The target was an NB-ARC domain-containing protein from Poaceae.

Target sequence: MERFTKEQEYALHFLVSLQQILFLNLSKLQSLPEGLQKHTNLKQLVVVSCPVVRSLPEDGLPKSLQELNVCHCGNAELKQQCEGLVGTIPKIILEL

Starting binder: MSRRARKWARFRRRFPEIAAEYERRGSGPERKGLDSIIFRLSSPRQREYLRLILEIAREDARQ

Here is the predicted structure of the unmutated complex.
Amino acid sequence: MERFTKEQEYALHFLVSLQQILFLNLSKLQSLPEGLQKHTNLKQLVVVSCPVVRSLPEDGLPKSLQELNVCHCGNAELKQQCEGLVGTIPKIILEL
Amino acid sequence: MSRRARKWARFRRRFPEIAAEYERRGSGPERKGLDSIIFRLSSPRQREYLRLILEIAREDARQ
């Protein structure tokens, strides 16, 4: 799967209690779903082993976010975006 | 068996490894609420996975 559909993004909005979202081992995923900034209870975003994800969502990340974990994702643009959030998000993990 | 438990049983049958991971994190057939969502599936199965998770979330919202 290369991207989330609008229907899938919409379905995520019904999960209003989410505190954690994990994207694991998605070898073909090119982008994260949009609309994550609307998840006002989200504390942790984990993106591990997703080598072709190019960027964080264009809509941004929710202000509630306490941890951003982006490991084993070799895309330089994604890494630069995450580095730019240092000091904005309390905990950022960027491991290769 | 409650509606939520029946939906969880269907979810467990279709996605046994992911359901077990949720259960290790403290979710389950009788525990209300989904604090986490886990994406590790290929494209064709992702749509069915989200549908089943959404059915559980809707059941939680009714209660």
């Amino acid at each position: 799967m290369e991207r989330f559909t609008k229907e899938q993004e919409y379905a995520l909005h019904f999960l209003v209690s989410l505190q954690q979202i994990l994207f694991l081992n998605l070898s073909k995923l090119q982008s994260l779903p949009e609309g994550l900034q609307k998840h006002t209870n989200l504390k942790q975003l984990v993106v591990v082993s997703c080598p072709v994800v190019r960027s964080l969502p264009e809509d941004g990340l929710p202000k509630s976010l306490q941890e951003l974990n982006v490991c084993h994702c070799g895309n330089a643009e994604l890494k630069q975006q995450c580095e730019g959030l240092v000091g904005t998000i309390p905990k950022i993990i960027l491991e290769l | 068996m409650s509606r939520r438990a029946r939906k969880w049983a269907r979810f467990r049958r279709r996605f046994p490894e992911i359901a077990a991971e949720y259960e290790r994190r403290g979710s389950g057939p009788e525990r209300k609420g989904l604090d986490s969502i886990i994406f590790r599936l290929s494209s064709p199965r992702q749509r069915e996975y989200l549908r089943l998770i959404l059915e559980i979330a809707r059941e939680d919202a009714r209660q």

All structures and outcomes here are unverified predictions from a structural model, not measurements.

The first mutant carried E21Q, S36T and I38L. The binder's helical Glu21 had no stable contact; on its strand, Ser36 hydrogen-bonded to target Gln20 and Ile38 grazed target Leu22 and Leu24. These mutations shifted predicted binding unfavorably from the starting design, the first incumbent. Thr36 kept the bond and Leu38 met Leu24, but binder Ile37 and Phe39 lost target Leu12, perhaps loosening the hydrophobic core of the interface.

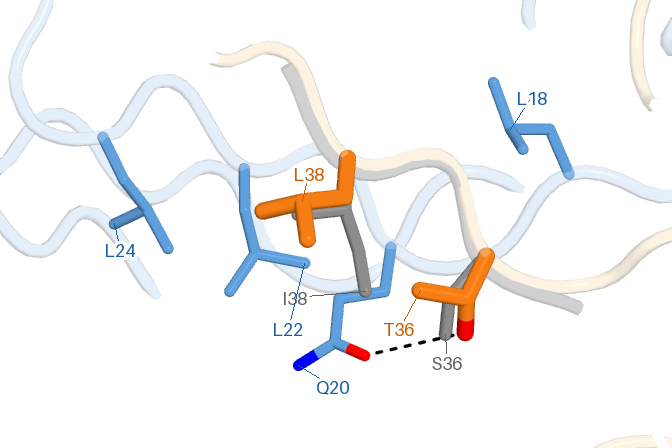
S36T and I38L near target Gln20, Leu22 and Leu24, with old side chains gray, new ones orange and target residues blue. Throughout, dashed lines are the polar contacts of just the one model drawn; the text follows the consensus of the predictions, so the two can differ.

S43D and Q46K changed a loop serine and a third-helix glutamine that both touched target Met1. Computationally, this mutant bound far less favorably than the incumbent. Asp43 lost Met1 and Lys46 only brushed it, suggesting that charges suited this nonpolar neighbor poorly.

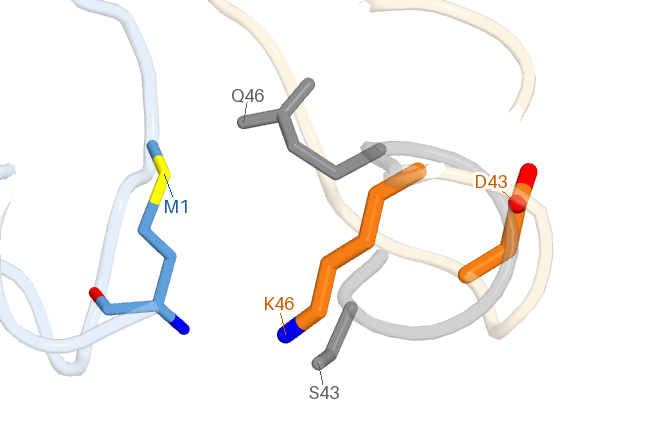
S43D and Q46K near target Met1, with the old binder overlaid on the new pose.

F39L shrank a strand residue lying against target Phe4, Leu12, Ile21 and Phe23. With it present, the binder's modelled hold loosened greatly. Leu39 kept its backbone hydrogen bonds to target Leu22 and Leu24 but lost Leu12 and Ile21, probably underfilling the pocket.

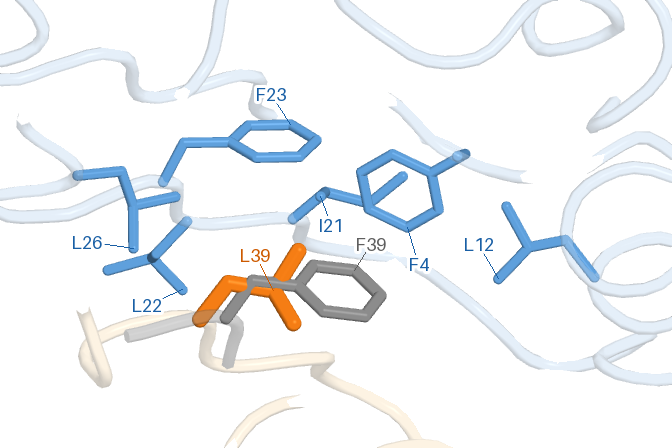
F39L among target Phe4, Leu12, Ile21 and Phe23.

D35N neutralized a loop residue whose backbone hydrogen-bonded to target Gln19 and Gln20. Predicted binding held about level, and the incumbent stayed. Asn35 made the same bonds, which need no side-chain charge.

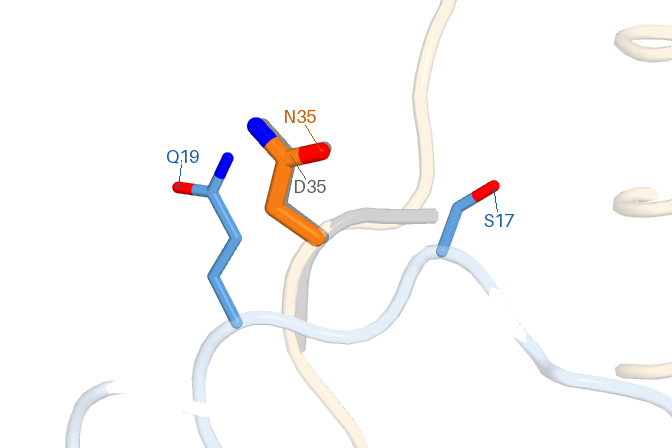
D35N beside target Ser17 and Gln19.

F39D, Q46A and L54Q replaced the pocket phenylalanine, the glutamine against target Met1 and a third-helix leucine against target Phe14. Against the incumbent, this mutant likely lost heavily on binding. It could not be placed reliably on the target. Burying aspartate in a hydrophobic pocket was a plausible cause, though not an isolated one.

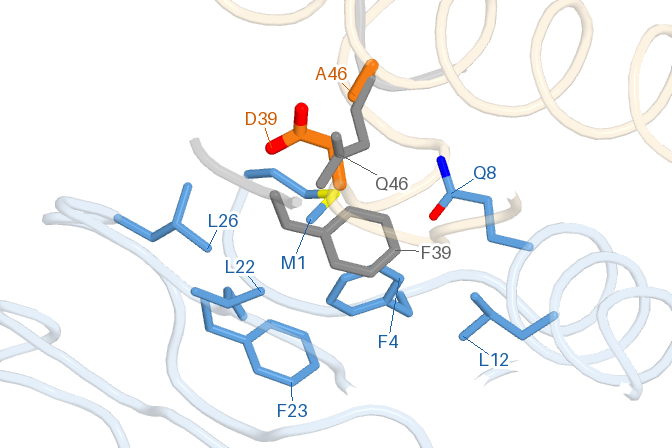
F39D and Q46A overlaid on the earlier pose, near target Met1, Phe4, Leu12 and Phe23.

D35E and R40H altered the loops flanking the binder's strand, where Asp35 bonded to the target backbone and Arg40 lay against target Leu24. Predicted affinity went down. Both positions kept their contacts, but binder Ile37 lost target Leu12 and Ile53 lost target Leu15, so the cost may have been indirect.

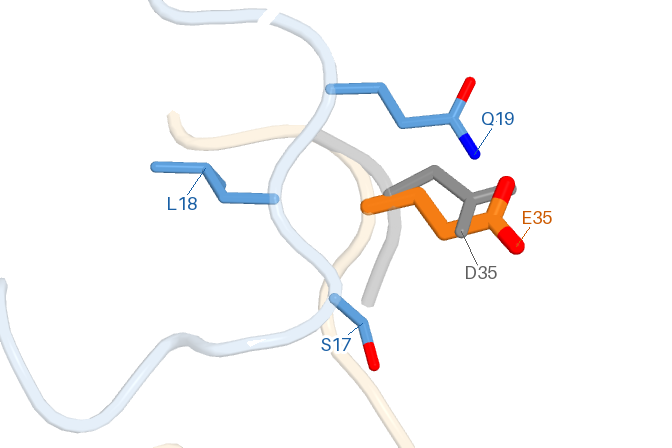
D35E beside target Ser17, Leu18 and Gln19.

A61Q lengthened a residue near the end of the third helix that had no stable target contact. Placed in the incumbent, it shifted predicted binding favorably and was carried forward. Gln61 reached target Phe14, apparently extending the interface enough to outweigh binder Ile53 losing target Leu15.

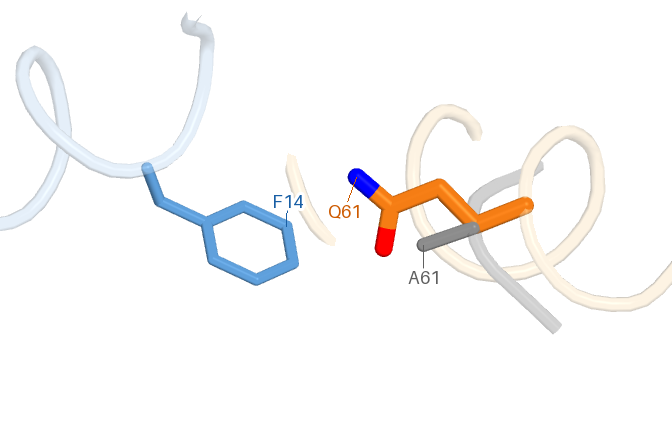
A61Q beside target Phe14.

D35E and I38Q changed the backbone-bonded aspartate and the isoleucine skimming target Leu22 and Leu24. The mutant's computed binding was far poorer than the incumbent's. Glu35 added contact with target Gln19 and Gln38 met Leu22, while binder Leu54 lost target Leu15. A polar amide may have suited the leucines badly, but Glu35 could also have been responsible.

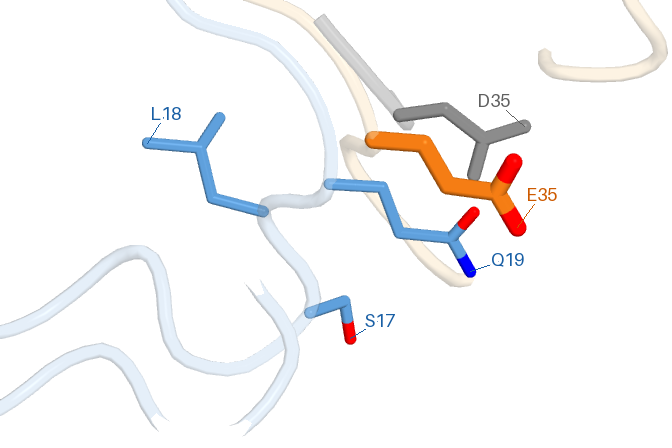
D35E next to target Ser17, Leu18 and Gln19.

R40L, L54V and Q61I came next. Arg40 touched target Leu24, Leu54 covered target Ala11, Phe14 and Leu15, and Gln61 touched Phe14. With these mutations, the predicted hold weakened sharply. Leu40 kept Leu24, but Val54 lost Leu15, Ile61 hardly reached Phe14, and binder Arg47 lost its salt bridge to target Glu7. Several losses probably added up.

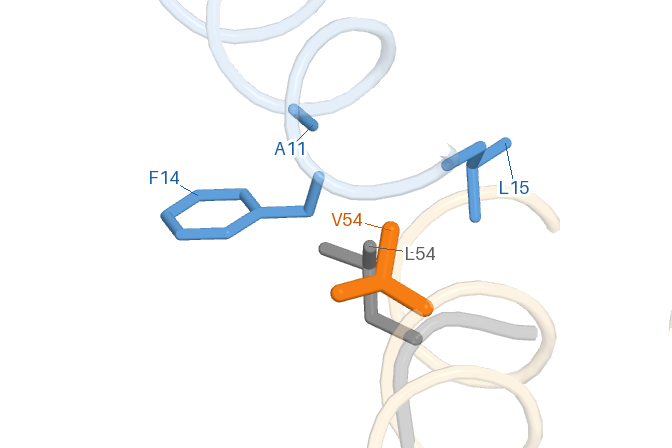
L54V near target Ala11, Phe14 and Leu15.

F39L was tried again, now alongside Gln61, with Phe39 still filling the target's hydrophobic pocket. Modelled binding worsened greatly. Leu39 retained target Leu12 this time but missed Ile21, again suggesting too little bulk.

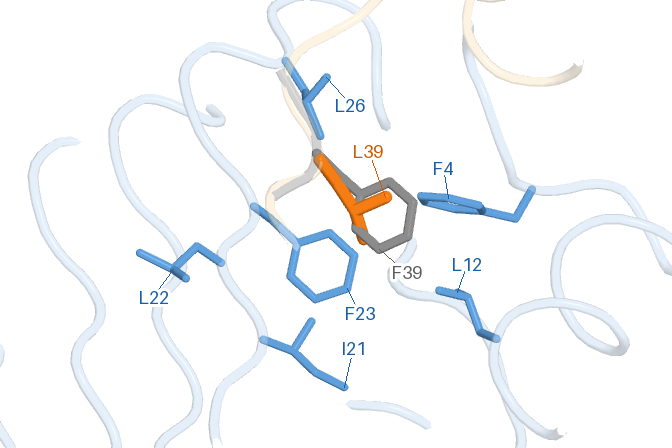
F39L within reach of target Phe4, Leu12, Ile21 and Phe23.

E21I, S42V and S43Y replaced a glutamate grazing target Leu24 and loop serines that respectively brushed and rested on target Met1. The mutant likely lost to the incumbent by a wide margin. No dependable binding mode emerged, so contacts could not explain it; the loop may not have tolerated the added bulk.

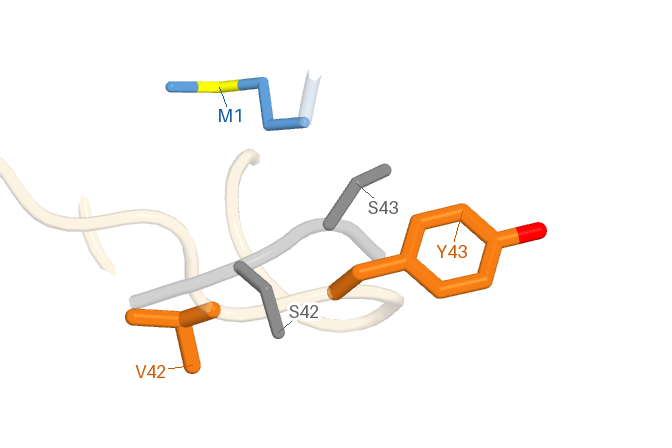
S42V and S43Y overlaid on the earlier pose, near target Met1.

S36Y put an aromatic ring where the strand serine hydrogen-bonded to target Gln20. Computed affinity fell. Tyr36 still touched Gln20 but lost the bond, presumably because its hydroxyl sat too far out.

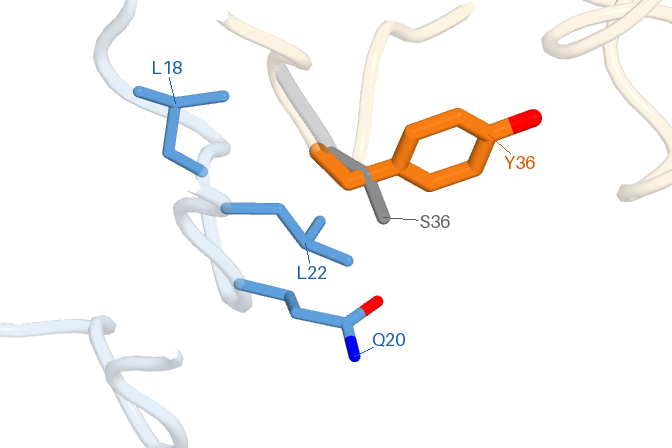
S36Y near target Leu18, Gln20 and Leu22.

R40Q, L41S and Q46W changed the arginine on target Leu24, a loop leucine skimming target Met1 and Leu26, and the glutamine on Met1. Together they shifted predicted binding very unfavorably. Gln40 and Trp46 kept their partners, and Ser41 gained a backbone bond to Leu24 and contact with target Asn25. However, binder Ile37 lost target Leu12 and the Arg47 salt bridge broke, possibly outweighing those gains.

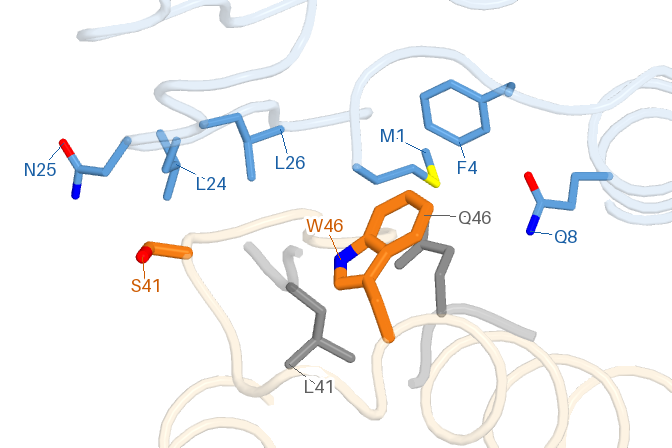
Q46W and L41S near target Met1, Phe4, Leu24 and Asn25.

F39L and Q46L replaced the pocket phenylalanine and the glutamine on target Met1. Computationally, this mutant bound more favorably than the incumbent, and both mutations were kept. Leu39 still missed target Ile21, but Leu46 spanned target Met1, Phe4 and Gln8, and binder Ile53 regained target Leu15. Since F39L alone had hurt this same incumbent, the gain evidently depended on Leu46, which perhaps completed the nonpolar cluster around Phe4. Q46L was never tried alone.

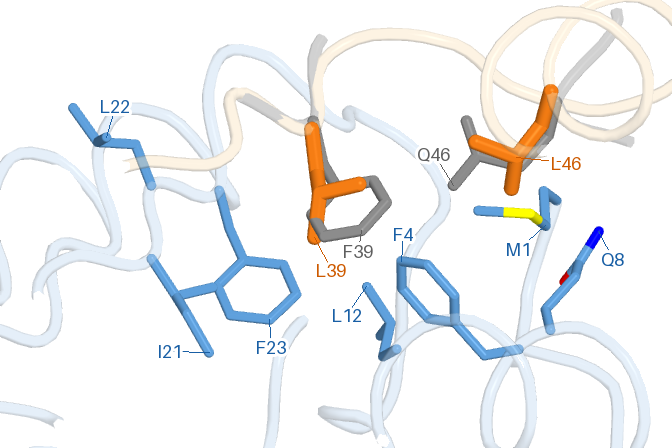
F39L and Q46L around target Met1, Phe4, Gln8 and Leu12.

R40A truncated the loop arginine lying against target Leu24. With it present, the modelled hold loosened drastically. The binder had no trustworthy placement, suggesting that the arginine's long side chain helped anchor this end of the strand.

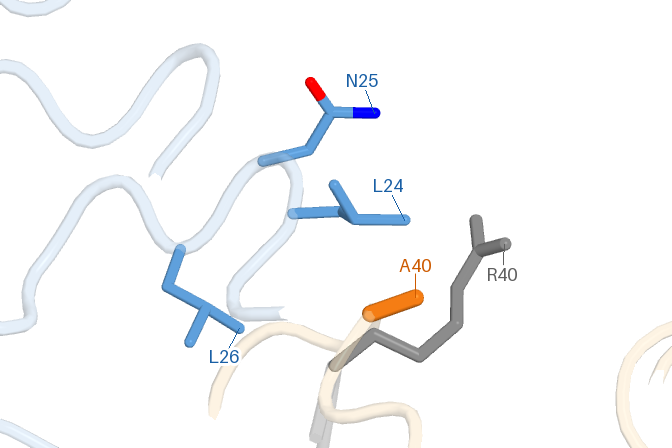
R40A near target Leu24, Asn25 and Leu26.

R47E, L54V and R58A all fell in the third helix. Arg47 formed a salt bridge with target Glu7, Leu54 touched target Ala11 and Leu15, and Arg58 had no stable partner. Predicted binding improved, and this mutant became the incumbent. Glu47 hydrogen-bonded to target Gln8, Val54 met Ala11 and Phe14, and binder Ala57 and Ala58 also contacted Phe14. Binder Gln61 bonded to the Phe14 backbone, and the Leu34 backbone to target Ser17. Smaller side chains may have let the helix settle closer, though no mutation could be credited alone, and L54V had also appeared in a losing mutant.

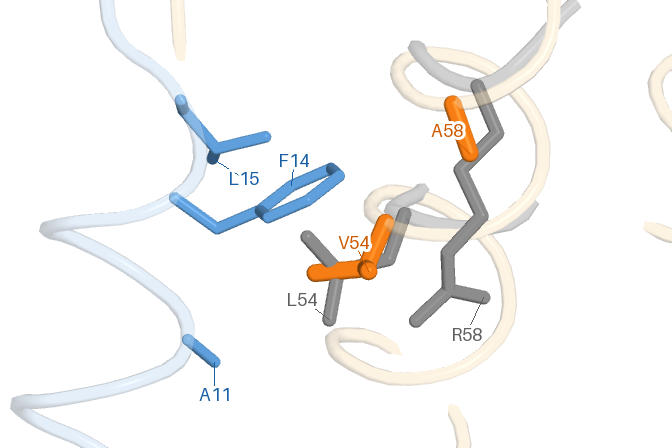
L54V and R58A near target Ala11, Phe14 and Leu15.

L39K put a charge on the strand position facing target Phe4, Leu12 and Phe23. Against the incumbent, it likely lost badly on binding. The complex could not be modelled with confidence, consistent with the cost of burying a charge among hydrophobic residues.

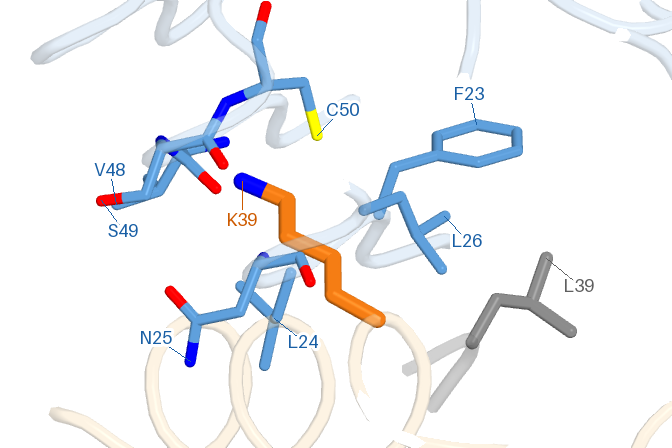
L39K overlaid on the earlier pose, near target Phe23, Leu24 and Leu26.

A58V enlarged the helical alanine resting on target Phe14. Predicted affinity dropped steeply. Val58 made no stable contact and the binder shifted: Asp35 lost its backbone bonds, while Ser36 and Ile37 paired with target Leu18 and Gln19. Branched valine, unlike small alanine or the earlier flexible arginine, may have been unable to avoid crowding Phe14.

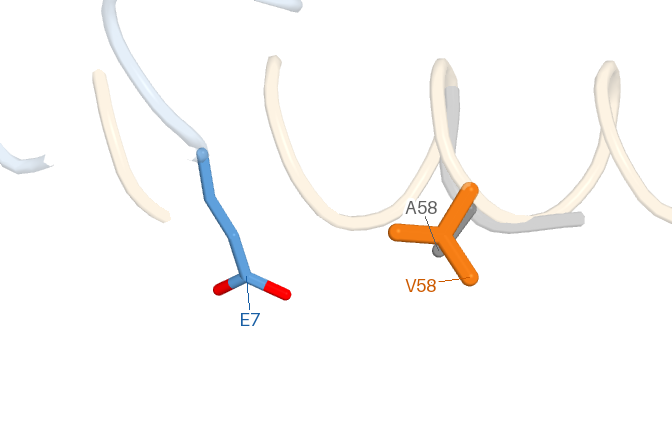
A58V and target Glu7, with the old binder overlaid on the new pose.

I53W enlarged the third-helix residue touching target Leu15. Placed in the incumbent, it shifted computed binding unfavorably. Trp53 added target Leu18, but binder Leu34, Ile37 and Leu50 lost target Ser17, Leu12 and Ala11, respectively, as though the ring had wedged the surfaces apart.

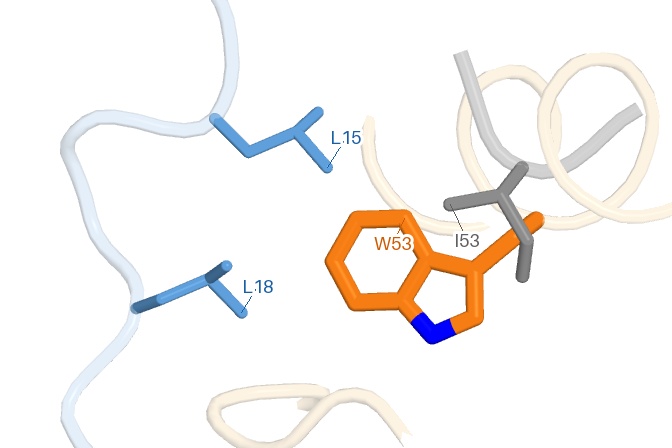
I53W against target Leu15 and Leu18.

The best design carried F39L, Q46L, R47E, L54V, R58A and A61Q, and was predicted to bind far better than the start, with a confidently modelled interface.

Final binder: MSRRARKWARFRRRFPEIAAEYERRGSGPERKGLDSIILRLSSPRLEEYLRLIVEIAAEDQRQ

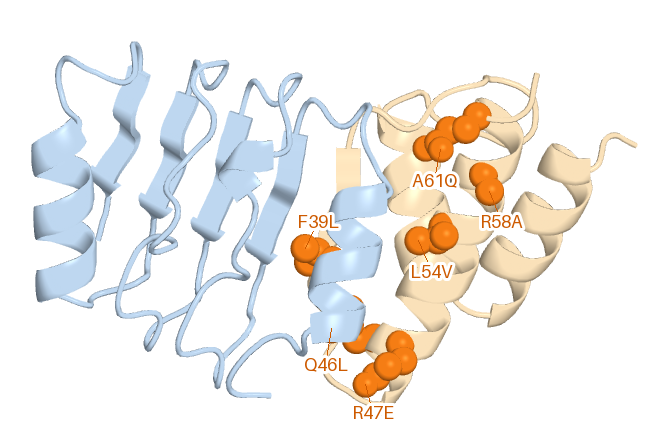
The final complex, with the target pale blue, the binder pale orange and side chains that differ from the start as orange spheres.

The predictions favored a binder that paired its backbone, through positions 35, 37 and 39, with target Gln19, Gln20, Leu22 and Leu24, and laid a helix across the neighboring hydrophobic surface. Along the strand, they favored a small hydrogen-bonding residue at 36 for target Gln20, isoleucine at 37 against target Leu12, Leu18 and Ile21, and arginine at 40 over target Leu24. Position 39 called for a hydrophobe, with leucine succeeding only alongside Leu46, which covered target Met1 and Phe4.

In the binder's loop and helix, the favored arrangement had Ser43 and Glu47 hydrogen-bonding to target Gln8, Leu50 on target Ala11 and Ile53 on target Leu15. Compact Val54, Ala57 and Ala58 surrounded target Phe14, with Gln61 reaching its backbone. The predictions argued against charge at 39, aromatic bulk at 36 or 53, alanine at 40 and valine at 58. Less certainly, since these mutations came in groups, they also disfavored glutamate at 35 and charge or bulk in the loop beside target Met1.